Q: What chemical problem does this site pose?

A: The target, a DUF3127 domain-containing protein from the FCB group, presents strands and loops where aromatic rings lie among charged side chains. A helical minibinder of 93 residues has to cover the rings while accommodating the charges. All structures and binding outcomes here are computed, not measured.

Q: The target sequence is: MDLKITGTVKKLLEEQSGESQKGPWRKQEFILETEGNYPKQICIVQWGDNIDSFGVQIDERVTVSIDIASREYNERWYTDVKAWKVEREGSGGTPPMPDDEPFPDPAESGDGDGDGDDGLPF

The starting binder is: SNSSLSAEEREELVLMAIQMMYSIFGDLEREYPDDPKAQAIIQKYKQLLDKDPEAALKYVYDNPEVLEKLAKEDPNAKEEFDIMMDMLEQLAQ

Modelled complex:
């Protein structure tokens, strides 16, 4: 199952590039603001040619497929969010149900009536 | 920054190399969805990196051929691999 975040691109951070023995490399981060009643800002990284092919723009609503991984170094943990696919609104993606739908009736519907209805038939 | 790597610059470079390696794994997992041998290799690298990041970086620096071979079929992974190897060369200096 892919991890996805839908939101609005609020900022494009300065693109970093370096000269290496094998040629230039490119890294760019952007800030995605999540939807809902308590929006959060997520810093997402993109590398190389994806910067151009994703083509994210400020104020654009996108759904970003991400990899999340953490690395430990010197007893500290660092978590990175990397974009590997970007979709635009109306191109599919997950329908927005941000403020009304955590998961409809997870545990509470489980106490719904005890009519043999503990979620699944068995 | 200037001169040889400061302690802070070295730490940042190590963290970035580790970040690149996880980024490569993500690309490779998507590149080889139906190849259980490739997936097993990727998982082995992930386990080493999870347990001892500096040992993983040294292992890849000393034995680049397997990961490079997997990465070369995906231009994104290949670019990331080349950048990571340059970082590792700088760290070995």
């Amino acid at each position: 199952m892919d991890l996805k975040i839908t939101g609005t691109v609020k900022k494009l951070l300065e693109e970093q590039s370096g000269e290496s023995q094998k040629g230039p490399w490119r890294k760019q981060e952007f800030i995605l603001e999540t939807e809902g009643n308590y929006p959060k800002q997520i810093c997402i990284v993109q590398w190389g040619d994806n910067i151009d092919s994703f083509g994210v723009q400020i104020d654009e609503r996108v759904t970003v497929s991400i990899d999340i991984a953490s690395r430990e170094y010197n007893e500290r943990w660092y978590t990175d969010v990397k974009a590997w696919k970007v979709e635009r609104e109306g191109s599919g993606g997950t329908p927005p149900m941000p403020d009304d739908e955590p998961f409809p009736d997870p545990a509470e519907s489980g106490d719904g009536d005890g009519d043999g209805d503990d979620g699944l038939p068995f | 920054s200037n001169s040889s790597l400061s302690a802070e610059e070295r730490e940042e470079l190590v963290l970035m190399a580790i970040q690149m390696m996880y980024s490569i794994f993500g690309d490779l997992e998507r590149e080889y969805p139906d190849d259980p041998k490739a997936q097993a290799i990727i998982q082995k690298y992930k386990q080493l990196l999870d347990k001892d990041p500096e040992a993983a970086l040294k292992y890849v620096y000393d034995n680049p051929e397997v990961l490079e071979k997997l990465a070369k079929e995906d231009p994104n992974a290949k670019e990331e691999f080349d950048i990571m190897m340059d970082m590792l060369e700088q760290l070995a200096q």

Binder Leu15, in helix 1, rests against target Tyr73 and Tyr78 and makes a backbone hydrogen bond to Arg71. Verdict on alanine in its place?

A: Detrimental in the prediction, which finds no reliable pose. A methyl group is probably too short to reach the tyrosines.

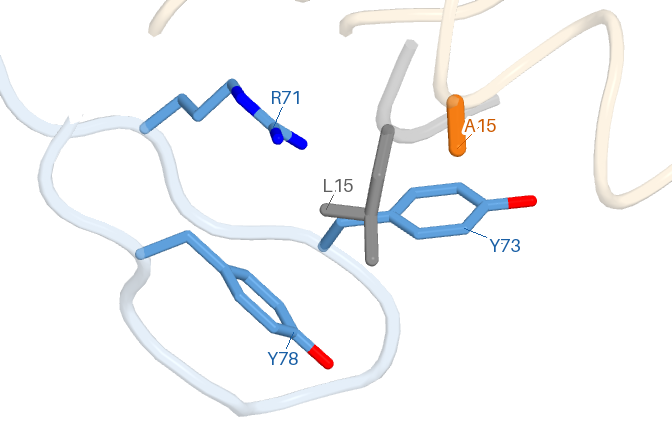
Alanine in place of Leu15 near target Arg71, Tyr73 and Tyr78, with the old side chain gray, the new one orange and target residues blue. The close-ups each come from a single predicted structure, whose polar contacts are dashed; the text follows the consensus of the predictions, so the two can differ.

Q: Also in helix 1, Met16 grazes target Lys27 and Trp47, and Met20 lies against Trp47. Is arginine in place of Met16, with threonine in place of Met20, an upgrade?

A: No, a large predicted downgrade, with the pose uncertain. Arginine may repel target Lys27, and threonine may cover the indole ring poorly, but their effects cannot be separated.

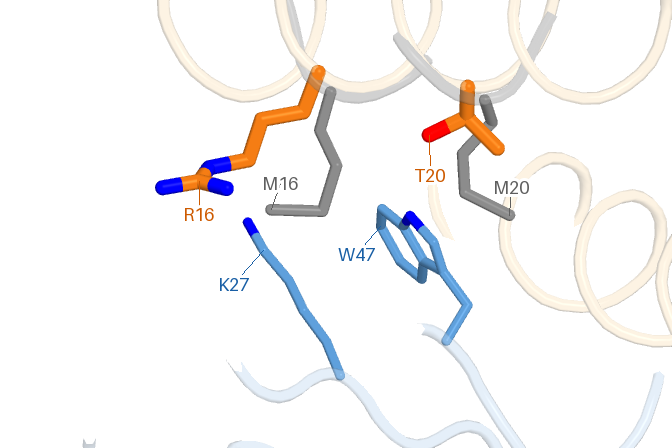
Arginine at 16 and threonine at 20, with target Lys27 and Trp47.

Q: Asp27, further along that helix, forms a salt bridge with target Lys82. Does the binder bind better with isoleucine there?

A: No, it is predicted to bind far worse, without a dependable pose. Removing the carboxylate likely deprives the lysine of an important partner.

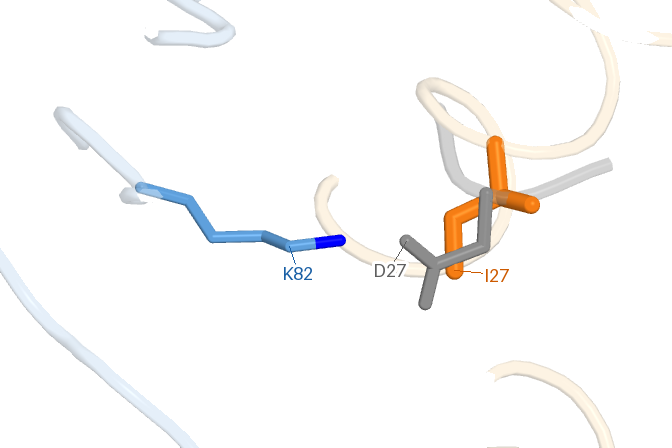
Isoleucine in place of Asp27, with target Lys82.

Q: Binder Met20 touches target Trp47, while Arg30, in helix 1, pairs with target Asp67 and lies on Trp84, near the like-charged Lys82. Before I order isoleucine in place of Met20 and leucine in place of Arg30, do they hurt binding?

A: Yes, predicted binding suffers badly, and no convincing pose emerges. Leucine cannot form the salt bridge, though either change could be responsible.

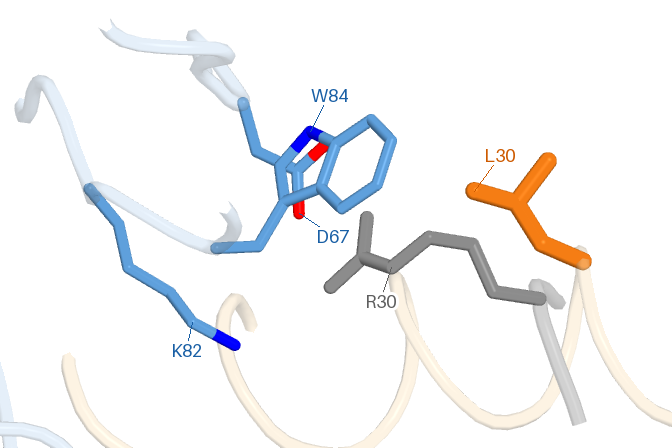
Leucine in place of Arg30, laid onto the earlier pose, with target Asp67, Lys82 and Trp84.

Q: In helix 1, Ile18 and Tyr22 touch target Arg71, and Asp27 pairs with target Lys82. Do leucine in place of Ile18, tryptophan in place of Tyr22 and alanine in place of Asp27 help or hurt?

A: They hurt greatly in the model, leaving the pose unresolved. Losing the acid at 27 may be enough, so this says little about the other changes.

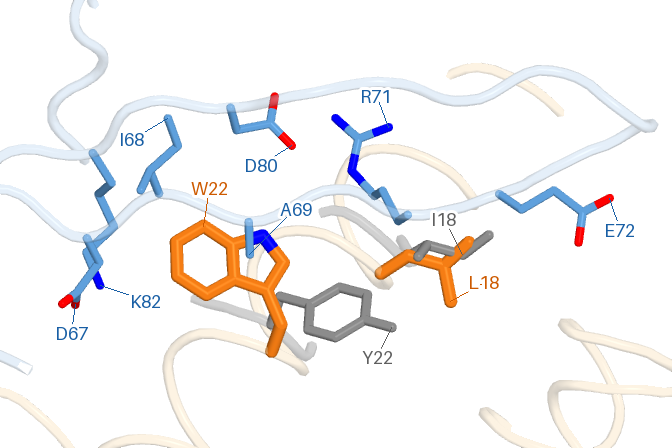
Leucine at 18 and tryptophan at 22, with target residues including Ala69, Arg71 and Asp80.

Q: Ile83, in helix 5, sits against target Trp25. Does binding get worse or better with methionine in its place?

A: Much better, the prediction says, making this the best design so far. Met83 reaches target Trp25, Trp47 and Gly48, and binder Met16 settles against Lys27 and Trp47, although binder Asp86 loses its hydrogen bond to target Ser20. A longer, flexible hydrophobic chain seems able to span both indoles.

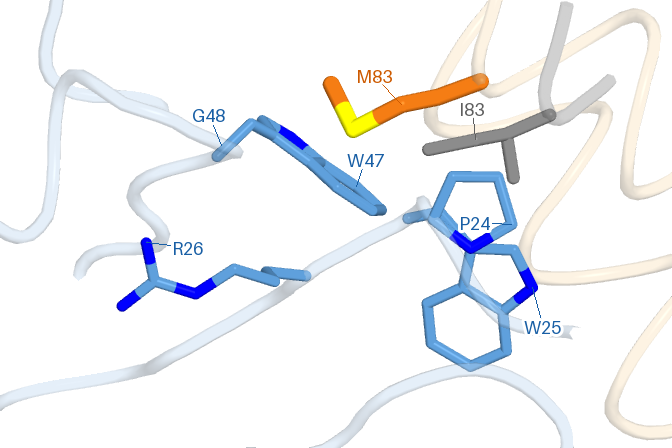
Methionine in place of Ile83, with target Trp25, Trp47 and Gly48.

Q: Met83 now lies across those tryptophans, Arg30 pairs with target Asp67, and helix 1's Glu11 contacts target Tyr73 and Asn74. Verdict on leucine in place of Glu11, phenylalanine in place of Arg30 and glutamate in place of Met83?

A: Strongly detrimental, as modelled, with no trustworthy pose. Plausible causes include the missing salt bridge and a charge pushed against aromatic rings.

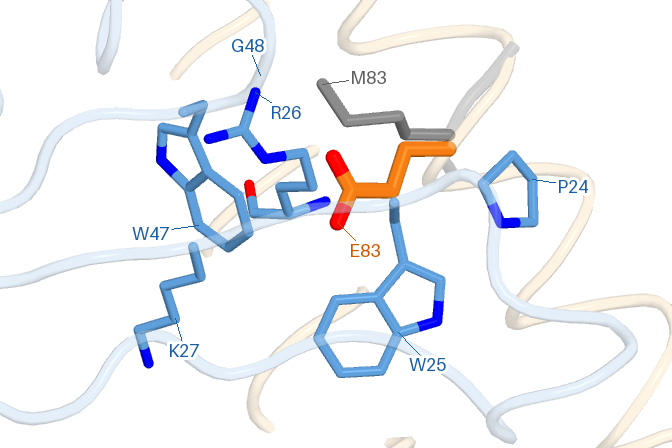
Glutamate in place of Met83, laid onto the earlier pose, with target Trp25, Trp47 and Gly48.

Q: Binder Glu11 touches target Tyr73 and hydrogen-bonds to Asn74, while Leu15 covers Tyr73 and Tyr78. Is aspartate in place of Glu11, with glutamine in place of Leu15, an upgrade?

A: Yes, a predicted upgrade, and both are carried forward. Asp11 hydrogen-bonds to target Tyr73, and Gln15 still lies against that ring, though not Tyr78. The shorter acid may suit the tyrosine better, while glutamine keeps a reach that alanine lacks. Neither earns the credit alone.

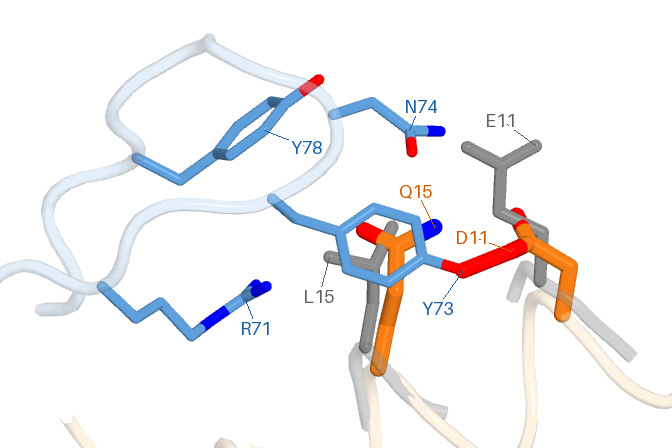
Aspartate at 11 and glutamine at 15, with target Tyr73, Asn74 and Tyr78.

Q: Asp27 and Arg30 pair with target Lys82 and Asp67 respectively, and Gln90, in helix 5, brushes target Trp25. Does the binder bind better with asparagine in place of Asp27, glutamate in place of Arg30 and aspartate in place of Gln90?

A: No, far worse by prediction, and its placement is uncertain. Neutralizing one charge and reversing the other probably undoes the pairing, leaving an acid facing target Asp67.

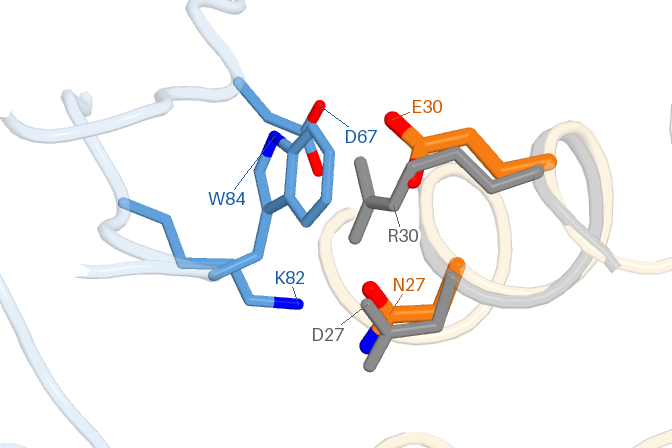
Asparagine at 27 and glutamate at 30, laid onto the earlier pose, with target Asp67, Lys82 and Trp84.

Q: Met20 touches target Trp47, helix 3's Tyr59 has no lasting target contact, and helix 5's Asp86 touches target Pro24. Before I order leucine in place of Met20, glutamate in place of Tyr59 and alanine in place of Asp86, do they hurt binding?

A: No, they are predicted to help greatly, and this becomes the best design so far. Leu20 stays on Trp47, and Glu59 remains out of contact. Ala86 meets target Lys22 and Gly23 and makes a backbone hydrogen bond to Ser20, while binder Met85 and Glu89 also engage that loop. A small side chain may let the loop approach, but no change is isolated.

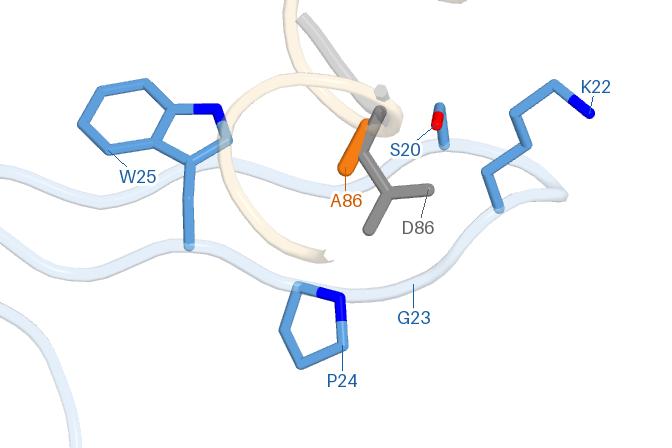
Alanine in place of Asp86, with target Ser20, Lys22, Gly23 and Pro24.

Q: With Leu20 on target Trp47, Arg30 on Asp67 and Trp84, and Ala86 against the loop, do isoleucine in place of Leu20, lysine in place of Arg30 and valine in place of Ala86 help or hurt?

A: They are expected to hurt considerably. Ile20 still touches Trp47, and Lys30 keeps the salt bridge but leaves Trp84. Val86 touches more of the loop yet loses the hydrogen bond to target Ser20, perhaps through crowding.

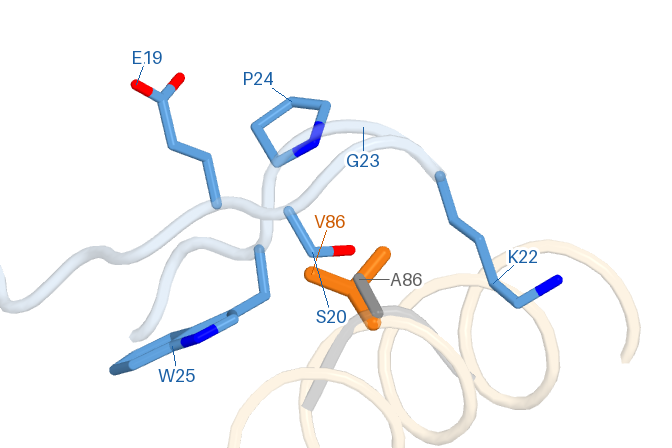
Valine in place of Ala86, with target Ser20, Lys22, Gly23 and Trp25.

Q: Arg30 and helix 5's Glu80 pair with target Asp67 and Lys82, while Gln90 touches target Glu19 and hydrogen-bonds to Trp25. Does binding get worse or better with methionine in place of Arg30, aspartate in place of Glu80 and tryptophan in place of Gln90?

A: Much worse, most likely, according to the model. Asp80 keeps its salt bridge and Trp90 meets target Gly18, Glu19 and Trp25, but Met30 disengages and the binder shifts. The new aromatic contacts apparently cannot compensate.

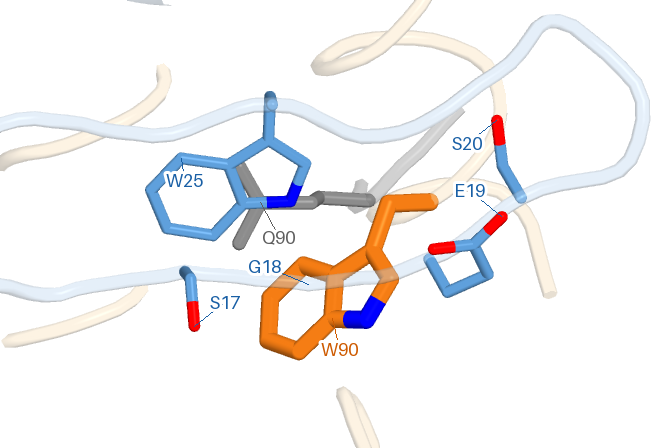
Tryptophan in place of Gln90, the old binder laid onto the new pose, with target Gly18, Glu19 and Trp25.

Q: Verdict on leucine alone in place of Arg30, the partner of target Asp67 and Trp84?

A: Severely detrimental, as computed. Leu30 finds no stable contact, and binder Ser23 loses its packing and backbone hydrogen bond with target Lys82. Arginine seems to anchor this end of helix 1.

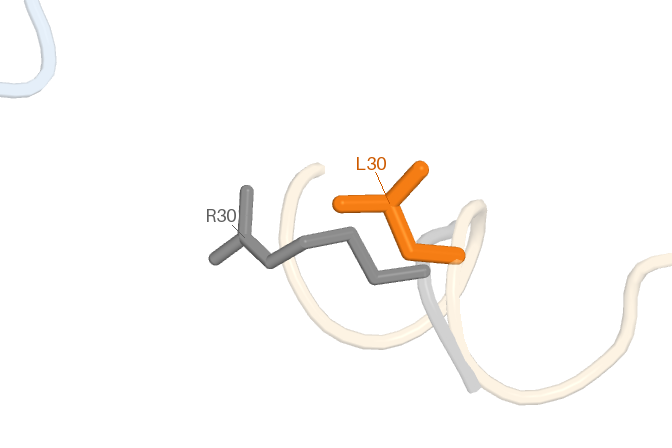
Leucine in place of Arg30, the old binder laid onto the new pose, with no target residue near enough to draw.

Q: Gln19, in helix 1, hydrogen-bonds to target Lys27 and Asp80 and touches Trp47; Gln90 contacts target Glu19 and Trp25. Is tryptophan in place of Gln19, with arginine in place of Gln90, an upgrade?

A: No, a steep predicted downgrade. Trp19 spreads over target Val45, Trp47 and their neighbors, while Arg90 only skims Glu19 and Ser20. Both glutamines' hydrogen bonds vanish, which may outweigh the added packing.

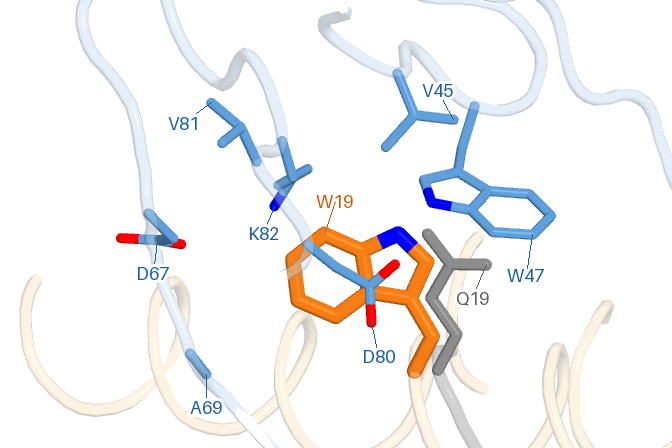
Tryptophan in place of Gln19, with target Val45, Trp47, Asp80 and Lys82.

Q: Met83 spans target Trp25, Trp47 and Gly48, and Gln90 hydrogen-bonds to Trp25. Does the binder bind better with aspartate in place of each?

A: No, the model has it binding worse. Asp90 keeps the hydrogen bond. Asp83 still touches Trp25 and bonds to the backbone of target Arg26, but gives up Trp47 and Gly48, probably a poor trade.

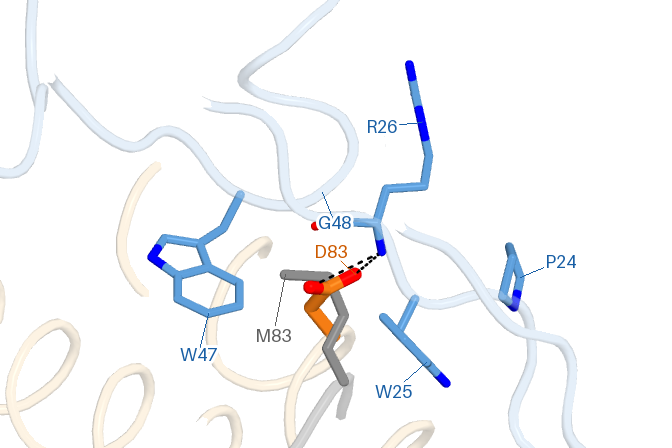
Aspartate in place of Met83, with target Trp25, Arg26, Trp47 and Gly48.

Q: Helix 1's Leu13 touches target Trp25. Helix 5's Glu79 lies against target Gly48 and Asp49, bonding to the latter's backbone despite their like charges. Before I order valine in place of Leu13 and alanine in place of Glu79, do they hurt binding?

A: Yes, predicted binding suffers. Neither shorter side chain holds a contact, so any relief from repulsion seems insufficient.

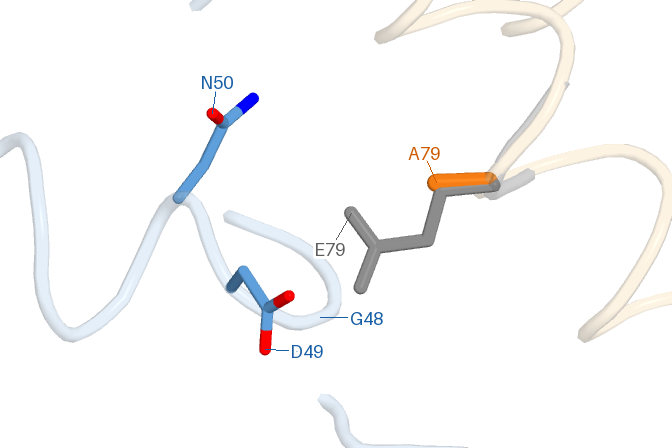
Alanine in place of Glu79, with target Gly48, Asp49 and Asn50.

Q: Leu20 rests on target Trp47, and helix 5's Asn76 scarcely reaches target Asn50. Do valine in place of Leu20 and tyrosine in place of Asn76 help or hurt?

A: They hurt badly in the prediction. Val20 keeps Trp47 and Tyr76 leans on Asn50, so these contacts do not explain it. Further off, binder Val14 and Ile18 leave target Tyr73, suggesting that helix 1 sits differently.

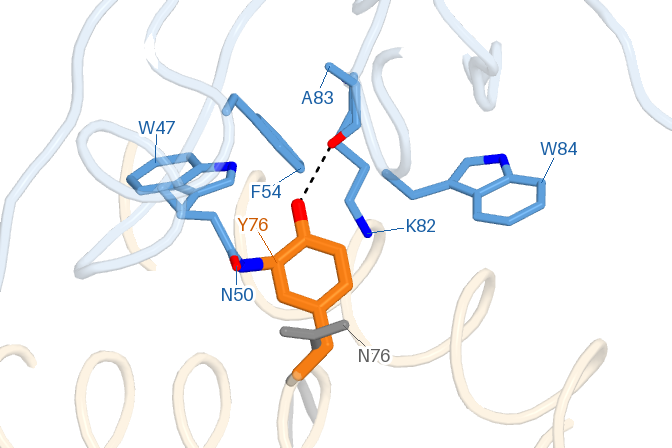
Tyrosine in place of Asn76, with target Trp47, Asn50 and Trp84.

Q: Arg30 still contacts target Asp67 and Trp84. Does binding get worse or better with only lysine in its place?

A: Worse, the model suggests, though less so than with leucine. Lys30 preserves the salt bridge but loses Trp84. Charge appears to do part of the job, with arginine's flat guanidinium group better suited to the ring.

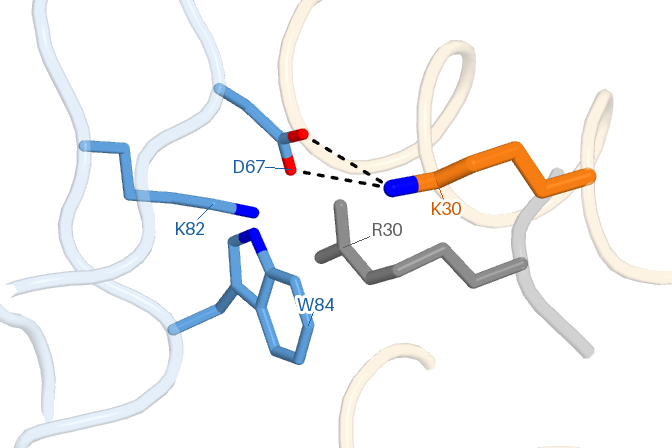
Lysine in place of Arg30, with target Asp67, Lys82 and Trp84.

Q: Gln19 hydrogen-bonds to target Lys27 and Asp80, and helix 5's Glu89 touches target Ser20 and Lys22. Verdict on leucine in place of Gln19 with glutamine in place of Glu89?

A: Detrimental, by prediction. Gln89 gains hydrogen bonds to the loop, while Leu19 lies against target Trp47 and Asp80 but cannot bond to the charged groups. That loss is a plausible cause, though untested alone.

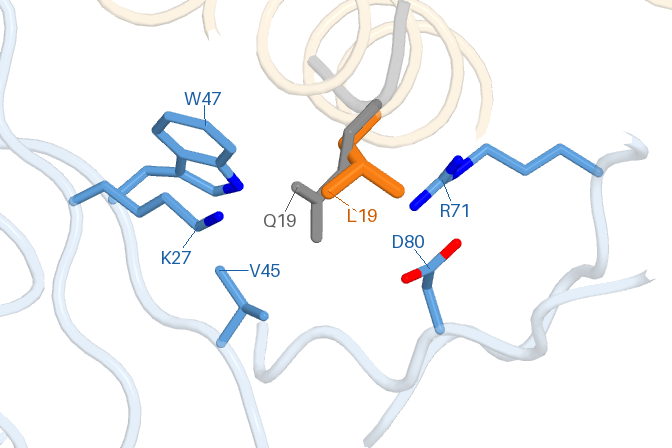
Leucine in place of Gln19, with target Lys27, Trp47 and Asp80.

Q: Which design is best overall?

A: The one carrying Asp11, Gln15, Leu20, Glu59, Met83 and Ala86. It is predicted to bind far better than the start, with a confidently modelled interface.

Its sequence is: SNSSLSAEERDELVQMAIQLMYSIFGDLEREYPDDPKAQAIIQKYKQLLDKDPEAALKEVYDNPEVLEKLAKEDPNAKEEFDMMMAMLEQLAQ

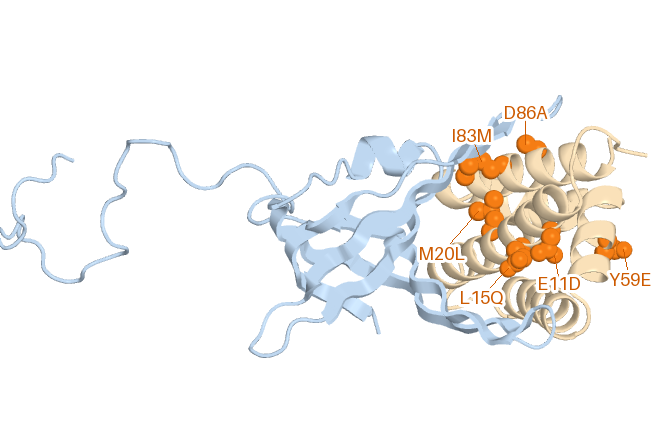
The final complex, with the target pale blue, the binder pale orange and the changed side chains as orange spheres.

Q: What does this target want from a binder?

A: The predictions favor an acid at binder position 27 for target Lys82, arginine at 30 for target Asp67 and Trp84, and methionine at 83 across target Trp25 and Trp47. Single changes support each of these, along with something longer than alanine at 15, beside target Tyr73.

Combined changes point more tentatively to aspartate at 11 for Tyr73, glutamine at 19 for target Lys27 and Asp80, leucine at 20 on Trp47, and alanine at 86 against the target's loop.

The predictions argue against removing the charges at 27 and 30. Less certainly, they disfavor acids at 83, beta-branched residues at 20, and bulk that adds packing at the cost of hydrogen bonds.